# Substitutions in a minibinder against dihydrolipoyl dehydrogenase

Target, a bacterial dihydrolipoyl dehydrogenase sequence: MLAHAAEAMGVIAAESIAGVDTMELDYRMVPRATFCQPQIASFGWTESEARDEGFDVRVAKFPFTANAKAHGFGDTVGFVKLVSDARHGELLGAHLIGPDVTELLPEPTLAQKWDLTVTELIRNVHAHPTLSEAVQDALHGLAGHMINL

Starting binder, 92 residues: DVYQYLLDLYRFIKILPPNEASYRMAEKVVEIYRAIRNGESPAVIRRLLRELEDMAADYIRNTEDLIEEEAEVFRQIVAKLRRAIDEWIRSQ

Predicted structure:
Amino acid sequence: MLAHAAEAMGVIAAESIAGVDTMELDYRMVPRATFCQPQIASFGWTESEARDEGFDVRVAKFPFTANAKAHGFGDTVGFVKLVSDARHGELLGAHLIGPDVTELLPEPTLAQKWDLTVTELIRNVHAHPTLSEAVQDALHGLAGHMINL
Amino acid sequence: DVYQYLLDLYRFIKILPPNEASYRMAEKVVEIYRAIRNGESPAVIRRLLRELEDMAADYIRNTEDLIEEEAEVFRQIVAKLRRAIDEWIRSQ
């Protein structure tokens, strides 16, 4: 882990000099996590990357302060941020910060693997109360951006 | 280690709403990495960190689509980096 961070920063620094982001592109769809609290779990395109690439980017954010399970847990730090391409409803990335969020990535990563759209994903029912409802709520936020399609 | 905190901050900045300031902050993180890697003095490293902290405060103040929950996490990650750098400097 620690040696990997120095190597990753070295690649990022070299790419900054050359203006090329080759190593991070190769690993974009690999889920990532941090050891720092709050936990950060993400995969796919960030908002900035997707906009730079020319996608028709839509984002939705859902804070854990609005999630019942996080309140029951006593830890409401963080949020879910989803990045989509509005043209086809494609999920481009998922970025989760908060309690136990590393456990929440399999749903969005599986959805991306099978090319599920936002409108398909919002049909996935989540038990109440769960942390994963924050993902469902963020997906509904994305779907709201697409109501006029 | 200090490199993990730099990497975490760099990646988190990329998650935040993008604007000119967020790109400059990402570059500042890389600058801090290089200073540590190249053996620059603690004074240089602390100056760069202070510049990043000032940039983070300005970003939080000026970014319209930033939600408070994003700002709070950002403040925590920047504070953790400061502590990690202070500890790393002491261990040298």

The site spanned target strands carrying R32 to T34, I40, K61, F79, K81, H95 and I97, together with neighboring loops and helices. Binder helix 1 ran from target A5 and M9 across T34 to F79 and I97, and helix 2 lay against target M9 and A13. Binder helix 4 and the loop before it met target K61, P63 and T65.

All structures and binding effects here came from computation, not experiment. A script chose the binder substitutions, and each trial was compared with the incumbent, the best design up to that point.

## Trial 1: Y5A + P18T + R34E

Y5A + P18T + R34E was predicted to be deleterious. In the binder loop after helix 1, T18 kept proline's contact with target S48 but not with E47. On helix 2, E34 lost arginine's hydrogen bond to the target A13 backbone and only grazed I17. Position 5 made no lasting contact either way. The thinner interface may explain the decline, and the starting design remained the incumbent.

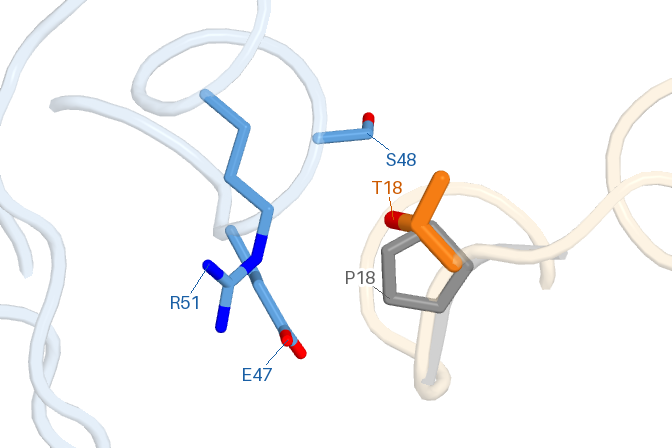
P18T beside target E47, S48 and R51, with the old side chain gray, the new one orange and target residues blue. Each close-up shows one of several predicted models, with close polar atoms joined by dashes; the text follows the consensus of the predictions, so the two can differ.

## Trial 2: D1Y + L16W + P17D

With D1Y + L16W + P17D, computed binding went down sharply, and the complex could not be modelled reliably. The original residues, all in loops, had only brushed the target: D1 at L2, L16 at K81, and P17 at E47, K61 and K81. Such light contacts did not explain the loss, though added bulk or the removal of a rigid proline may have disturbed the loop after helix 1.

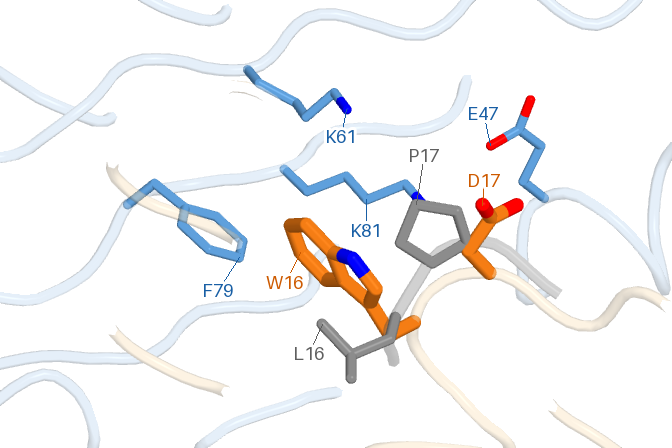
L16W and P17D with target E47, K61, F79 and K81.

## Trial 3: D8E + K14T + E69H

D8E + K14T + E69H was predicted to be strongly deleterious and gave no dependable binding geometry. On binder helix 1, D8 had packed against target T34, and K14 had made backbone hydrogen bonds to target T46 and S48. On helix 4, E69 had rested on target P63 and hydrogen-bonded to T65. The responsible substitution could not be identified.

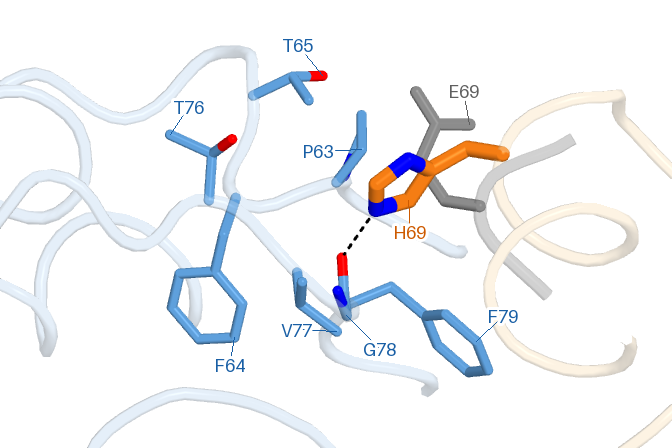
E69H near target P63, T65 and F79.

## Trial 4: F12L + P18D + R34W

Computed binding held level with F12L + P18D + R34W. The smaller L12 on binder helix 1 kept target I97 but lost F79, and D18 kept target S48 but lost E47. W34 traded a backbone hydrogen bond for packing on target A13 and I17. Losses and gains may have cancelled, and the set was not kept.

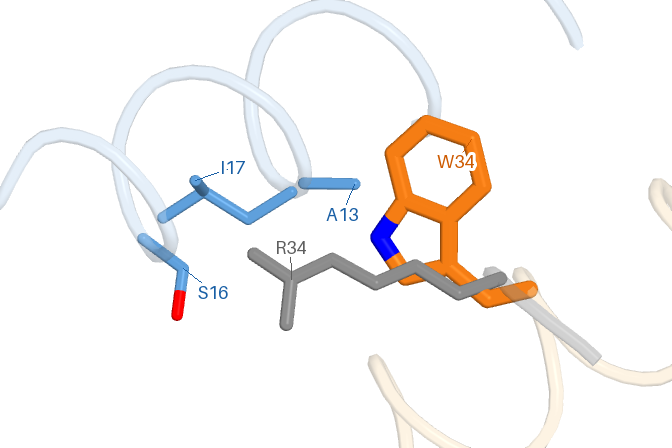
R34W with target A13, S16 and I17.

## Trial 5: Q4E + D8Q

The pair Q4E + D8Q was predicted to be neutral. Binder position 4 moved from target A5 to C36. Q8, longer than aspartate and able to donate hydrogen bonds, bonded to the backbone of target C36 and P38 and extended its packing from T34 to C36 and I40. Hydrogen bonds from binder K14 and Y23 disappeared, perhaps offsetting these gains. The incumbent stood.

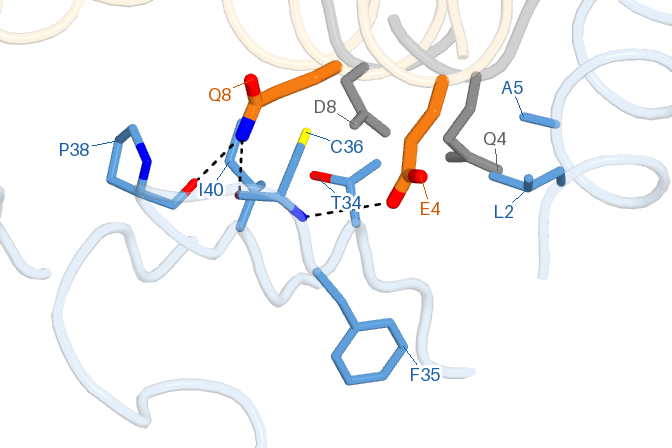
Q4E and D8Q near target A5, T34, C36, P38 and I40.

## Trial 6: I67V + K80E

I67V + K80E drove computed binding far down. The shorter V67, in the binder loop before helix 4, hardly reached target K61, against which isoleucine had packed. On helix 4, K80 had hydrogen-bonded to the target Q37 backbone, whereas E80, unable to donate to a carbonyl, made no lasting contact. Binder Q76 picked up a bond to Q37, apparently without compensating.

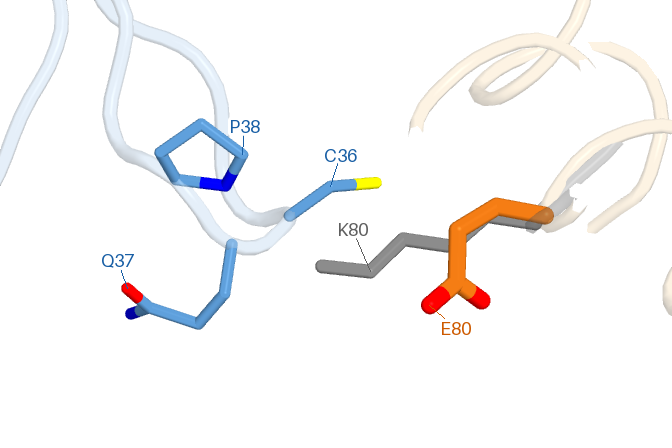
K80E beside target C36, Q37 and P38.

## Trial 7: L6M + R11W + E69G

The predicted effect of L6M + R11W + E69G was deleterious. On binder helix 1, M6 loosened its contact with target M9. W11 gave up a salt bridge to target E24 but removed a like-charge approach to R32, packing on R32, T34, I40 and S42. G69 lost target P63 and T65, and glycine may also have weakened helix 4.

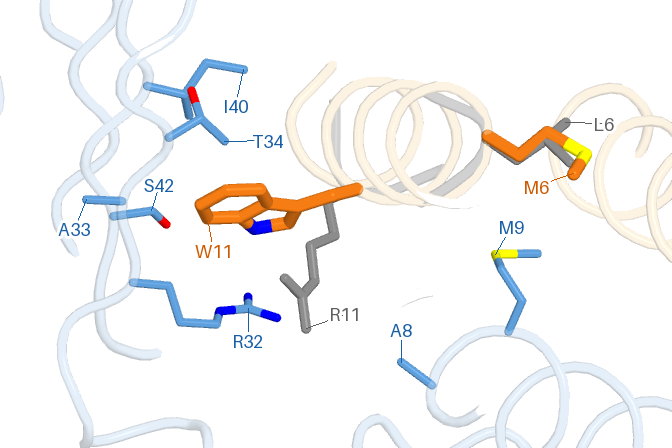
L6M and R11W near target M9, R32, T34, I40 and S42.

## Trial 8: D8Q + F12L

D8Q + F12L was predicted to be beneficial and became the incumbent. Binder Q8 again packed on target T34, C36 and I40 and hydrogen-bonded to the C36 and P38 backbone, while L12 this time held both target F79 and I97. The neutral amide plausibly suited the loop's exposed carbonyls better than aspartate. Each substitution had already appeared in a neutral set, however, so neither could be credited alone.

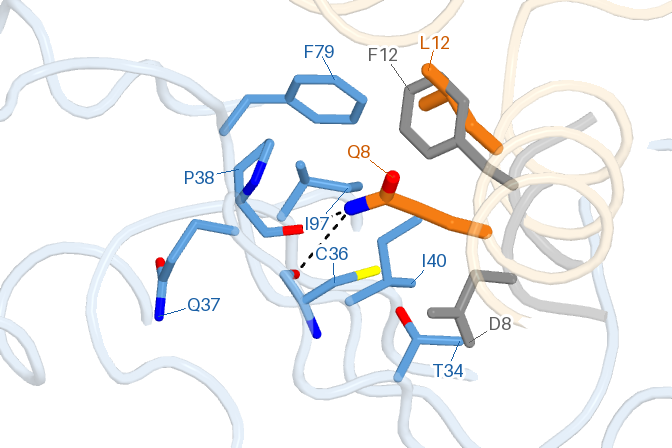
D8Q and F12L with target T34, C36, P38, I40, F79 and I97.

## Trial 9: R11Y + I15N + E70Q

Computed binding went down steeply with R11Y + I15N + E70Q. Binder Y11 reached target I40 but lost arginine's hydrogen bond to the A33 backbone. On helix 1, polar N15 kept the backbone bond to target K81 and contact with H95, but left the hydrophobic F79 and I97. On helix 4, uncharged Q70 lost the salt bridge to target K61. Any of these losses could have contributed.

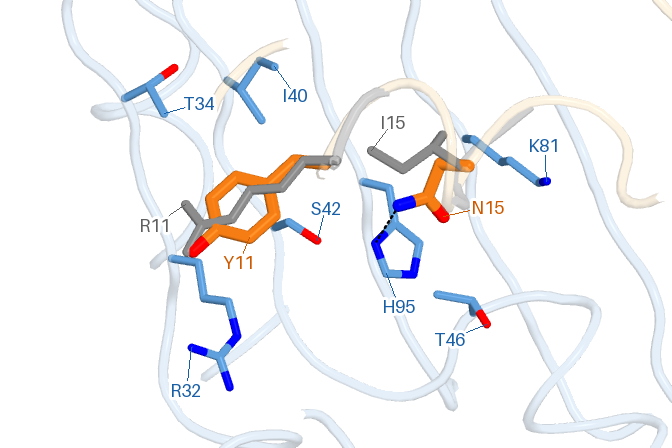
R11Y and I15N with target R32, T34, I40, K81 and H95.

## Trial 10: I15Q + L16M + R34E

For I15Q + L16M + R34E, the prediction was strongly deleterious, with no trustworthy model of the complex. Binder L16 and R34 had only skimmed the incumbent's interface, whereas I15 had packed on target F79, H95 and I97. A polar amide on that largely nonpolar patch was a plausible cause, as in trial 9, but was not isolated.

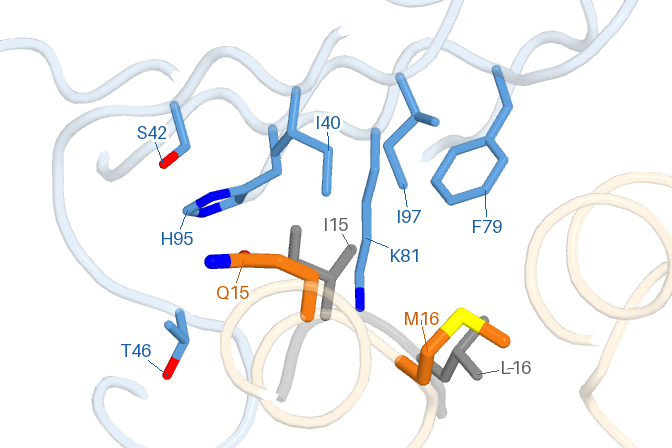
I15Q and L16M near target F79, K81, H95 and I97.

## Trial 11: R11Y + P18I

R11Y + P18I lowered computed binding. Binder Y11 again packed on target R32, T34 and I40 without the A33 hydrogen bond, and I18 touched target S48 but not E47. Binder L12 also slipped off target F79. Since P18D had lost E47 in a neutral trial, the aromatic ring at 11 was the likelier, though unproven, cause.

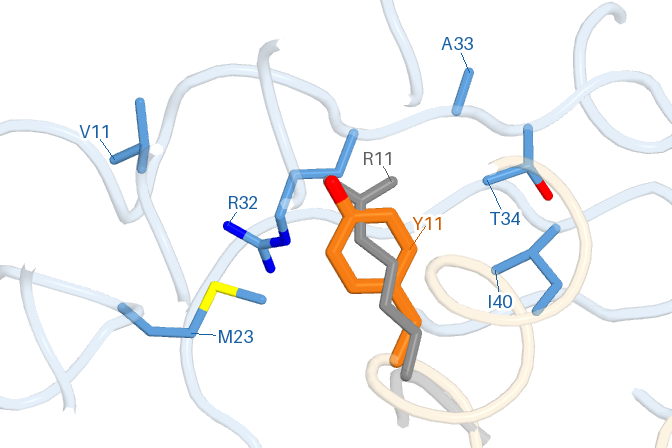
R11Y among target R32, A33, T34 and I40.

## Trial 12: L6M + I67V + E69K

A large drop in computed binding followed L6M + I67V + E69K. Binder M6 only grazed target M9, V67 lost target K61, and K69 retained packing on target T65 but lost the hydrogen bond and P63. The backbone bond from binder D65 to target K61 also vanished. Loosening here, with an added positive charge near K61, may have been responsible.

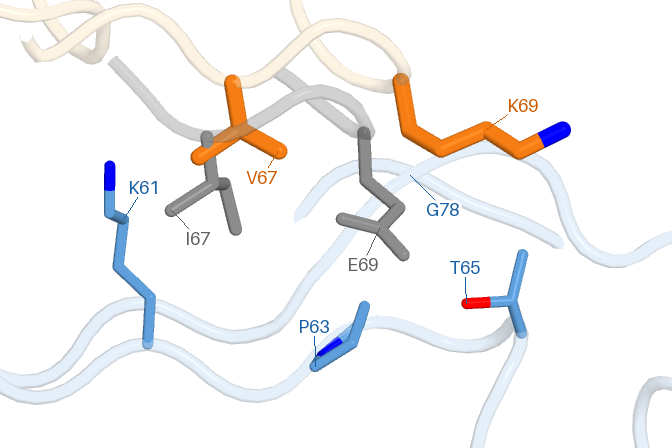
I67V and E69K with target K61, P63, T65 and G78.

## Trial 13: I15V + E69W

I15V + E69W left computed binding essentially unchanged and was not adopted. Binder V15 lost target I97 but kept F79, H95 and the backbone bond to K81. W69 exchanged target T65 for broad packing on K61, P63 and F79, which may have made up for binder D65 and I67 releasing target K61.

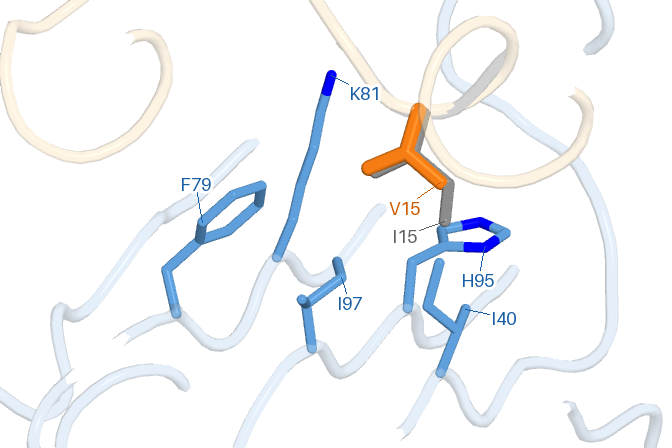
I15V with target I40, F79, K81, H95 and I97.

## Trial 14: D1H + R37K + E70A

D1H + R37K + E70A was predicted to be highly deleterious. Binder positions 1 and 37 made no persistent contact before or after. A70 still touched target F79 but lost both packing and the salt bridge with K61, and the binder shifted on the target. Together with trial 9, this suggested that the charge pair helped anchor helix 4.

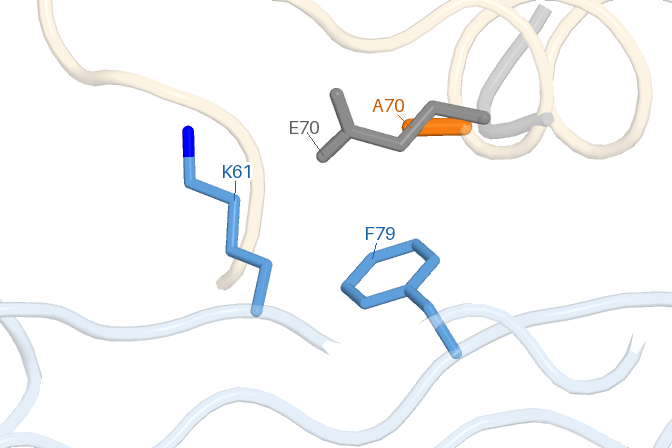
E70A beside target K61 and F79.

## Trial 15: Y10R + E69F

Under Y10R + E69F, computed binding fell heavily. Position 10 on binder helix 1 had no stable target contact in either form. F69 left target T65 for K61, P63 and F79, the binder moved, and its Y33 lost target M9 and A13. W69 had made the same contacts in a neutral trial, so those of F69 did not explain the outcome.

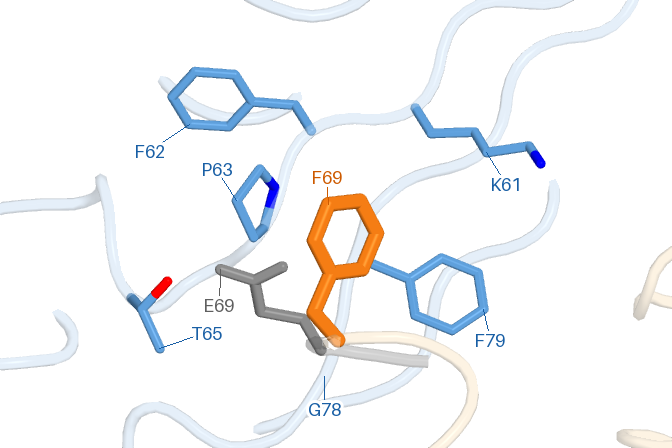
E69F near target K61, P63, T65 and F79.

## Trial 16: L7F + I15V

L7F + I15V came out neutral in the prediction and was set aside. On binder helix 1, F7 kept target T34 but lost A8. V15 again gave up target I97 while holding F79, H95 and K81, suggesting that a smaller side chain was tolerated if it stayed hydrophobic.

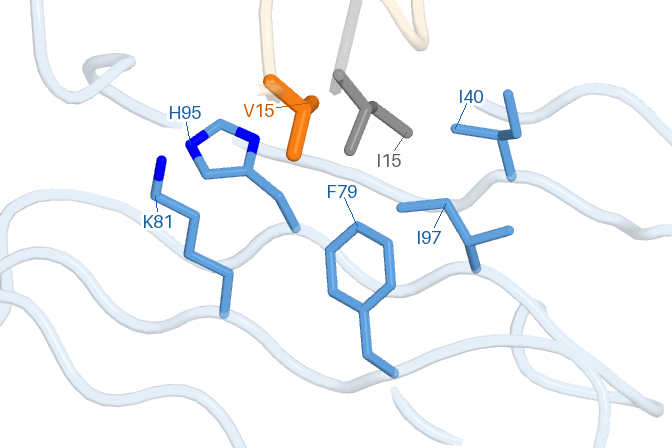
I15V against target F79, K81, H95 and I97.

## Trial 17: Q4E + R11K

Q4E + R11K made no appreciable difference to computed binding, so the incumbent was retained. Binder E4 added target M1 to its C36 contact. K11 packed on target T34 and I40, dropping both the close approach to positively charged R32 and the A33 hydrogen bond, possibly an even trade.

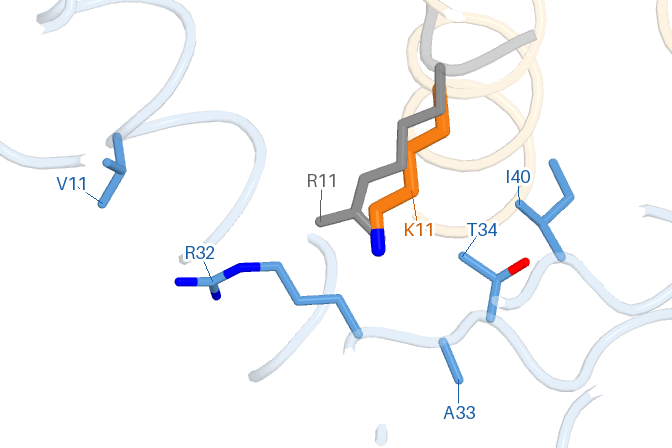
R11K with target R32, A33, T34 and I40.

## Trial 18: L7K + L9A + R11M

With L7K + L9A + R11M, computed binding went up, and the set was kept. Flexible, uncharged M11 packed on target R32, A33 and I40 without charge repulsion, while K7 kept target T34 and supplied the A33 backbone hydrogen bond formerly made by binder R11. Position 9 stayed out of contact, and binder R37 gained a salt bridge to target E15. Dividing arginine's roles between two residues may have helped, but no substitution was tested alone.

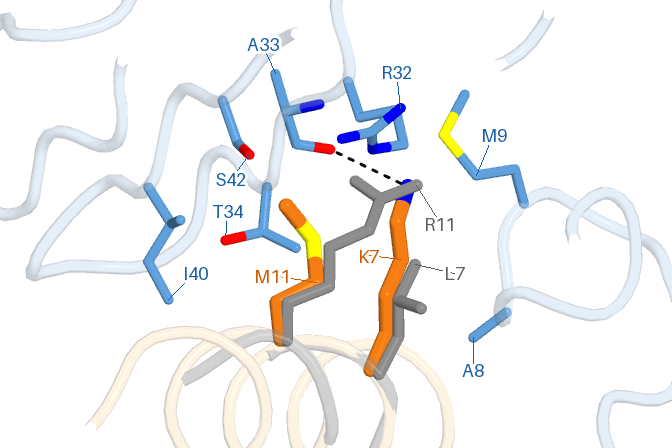
L7K and R11M with target R32, A33, T34 and I40.

## Final design: L7K + D8Q + L9A + R11M + F12L

The best design combined trials 8 and 18. Its interface was modelled with confidence, and its predicted binding was far better than that of the start.

Final binder: DVYQYLKQAYMLIKILPPNEASYRMAEKVVEIYRAIRNGESPAVIRRLLRELEDMAADYIRNTEDLIEEEAEVFRQIVAKLRRAIDEWIRSQ

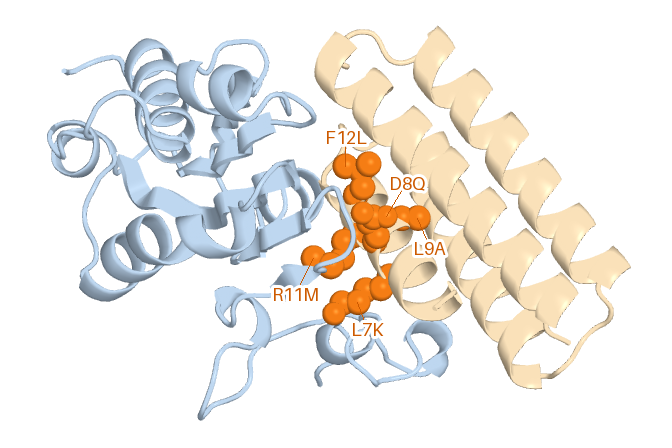
The whole final complex, with the target pale blue, the binder pale orange and side chains that differ from the start as orange spheres.

## What the predictions favor

Along binder helix 1, the predictions favored hydrogen-bond donors facing the target backbone: lysine at 7 for A33, and glutamine at 8 for the C36 to P38 loop. They also favored flexible, uncharged methionine at 11, over target R32 and I40, and aliphatic side chains at 12 and 15, on target F79 and I97. Valine was tolerated at 15.

Around binder helix 4, the favored arrangement kept I67 and an acidic E70 against target K61, E69 at target P63 and T65, and K80 donating to the target Q37 backbone. Tryptophan at 69 was tolerated in one pairing.

Designs fared worse in the predictions when they carried aromatic rings at 11, polar amides at 15, valine at 67, an uncharged residue at 70 or an acid at 80. Every trial changed several residues, so these preferences remain inferences from combinations.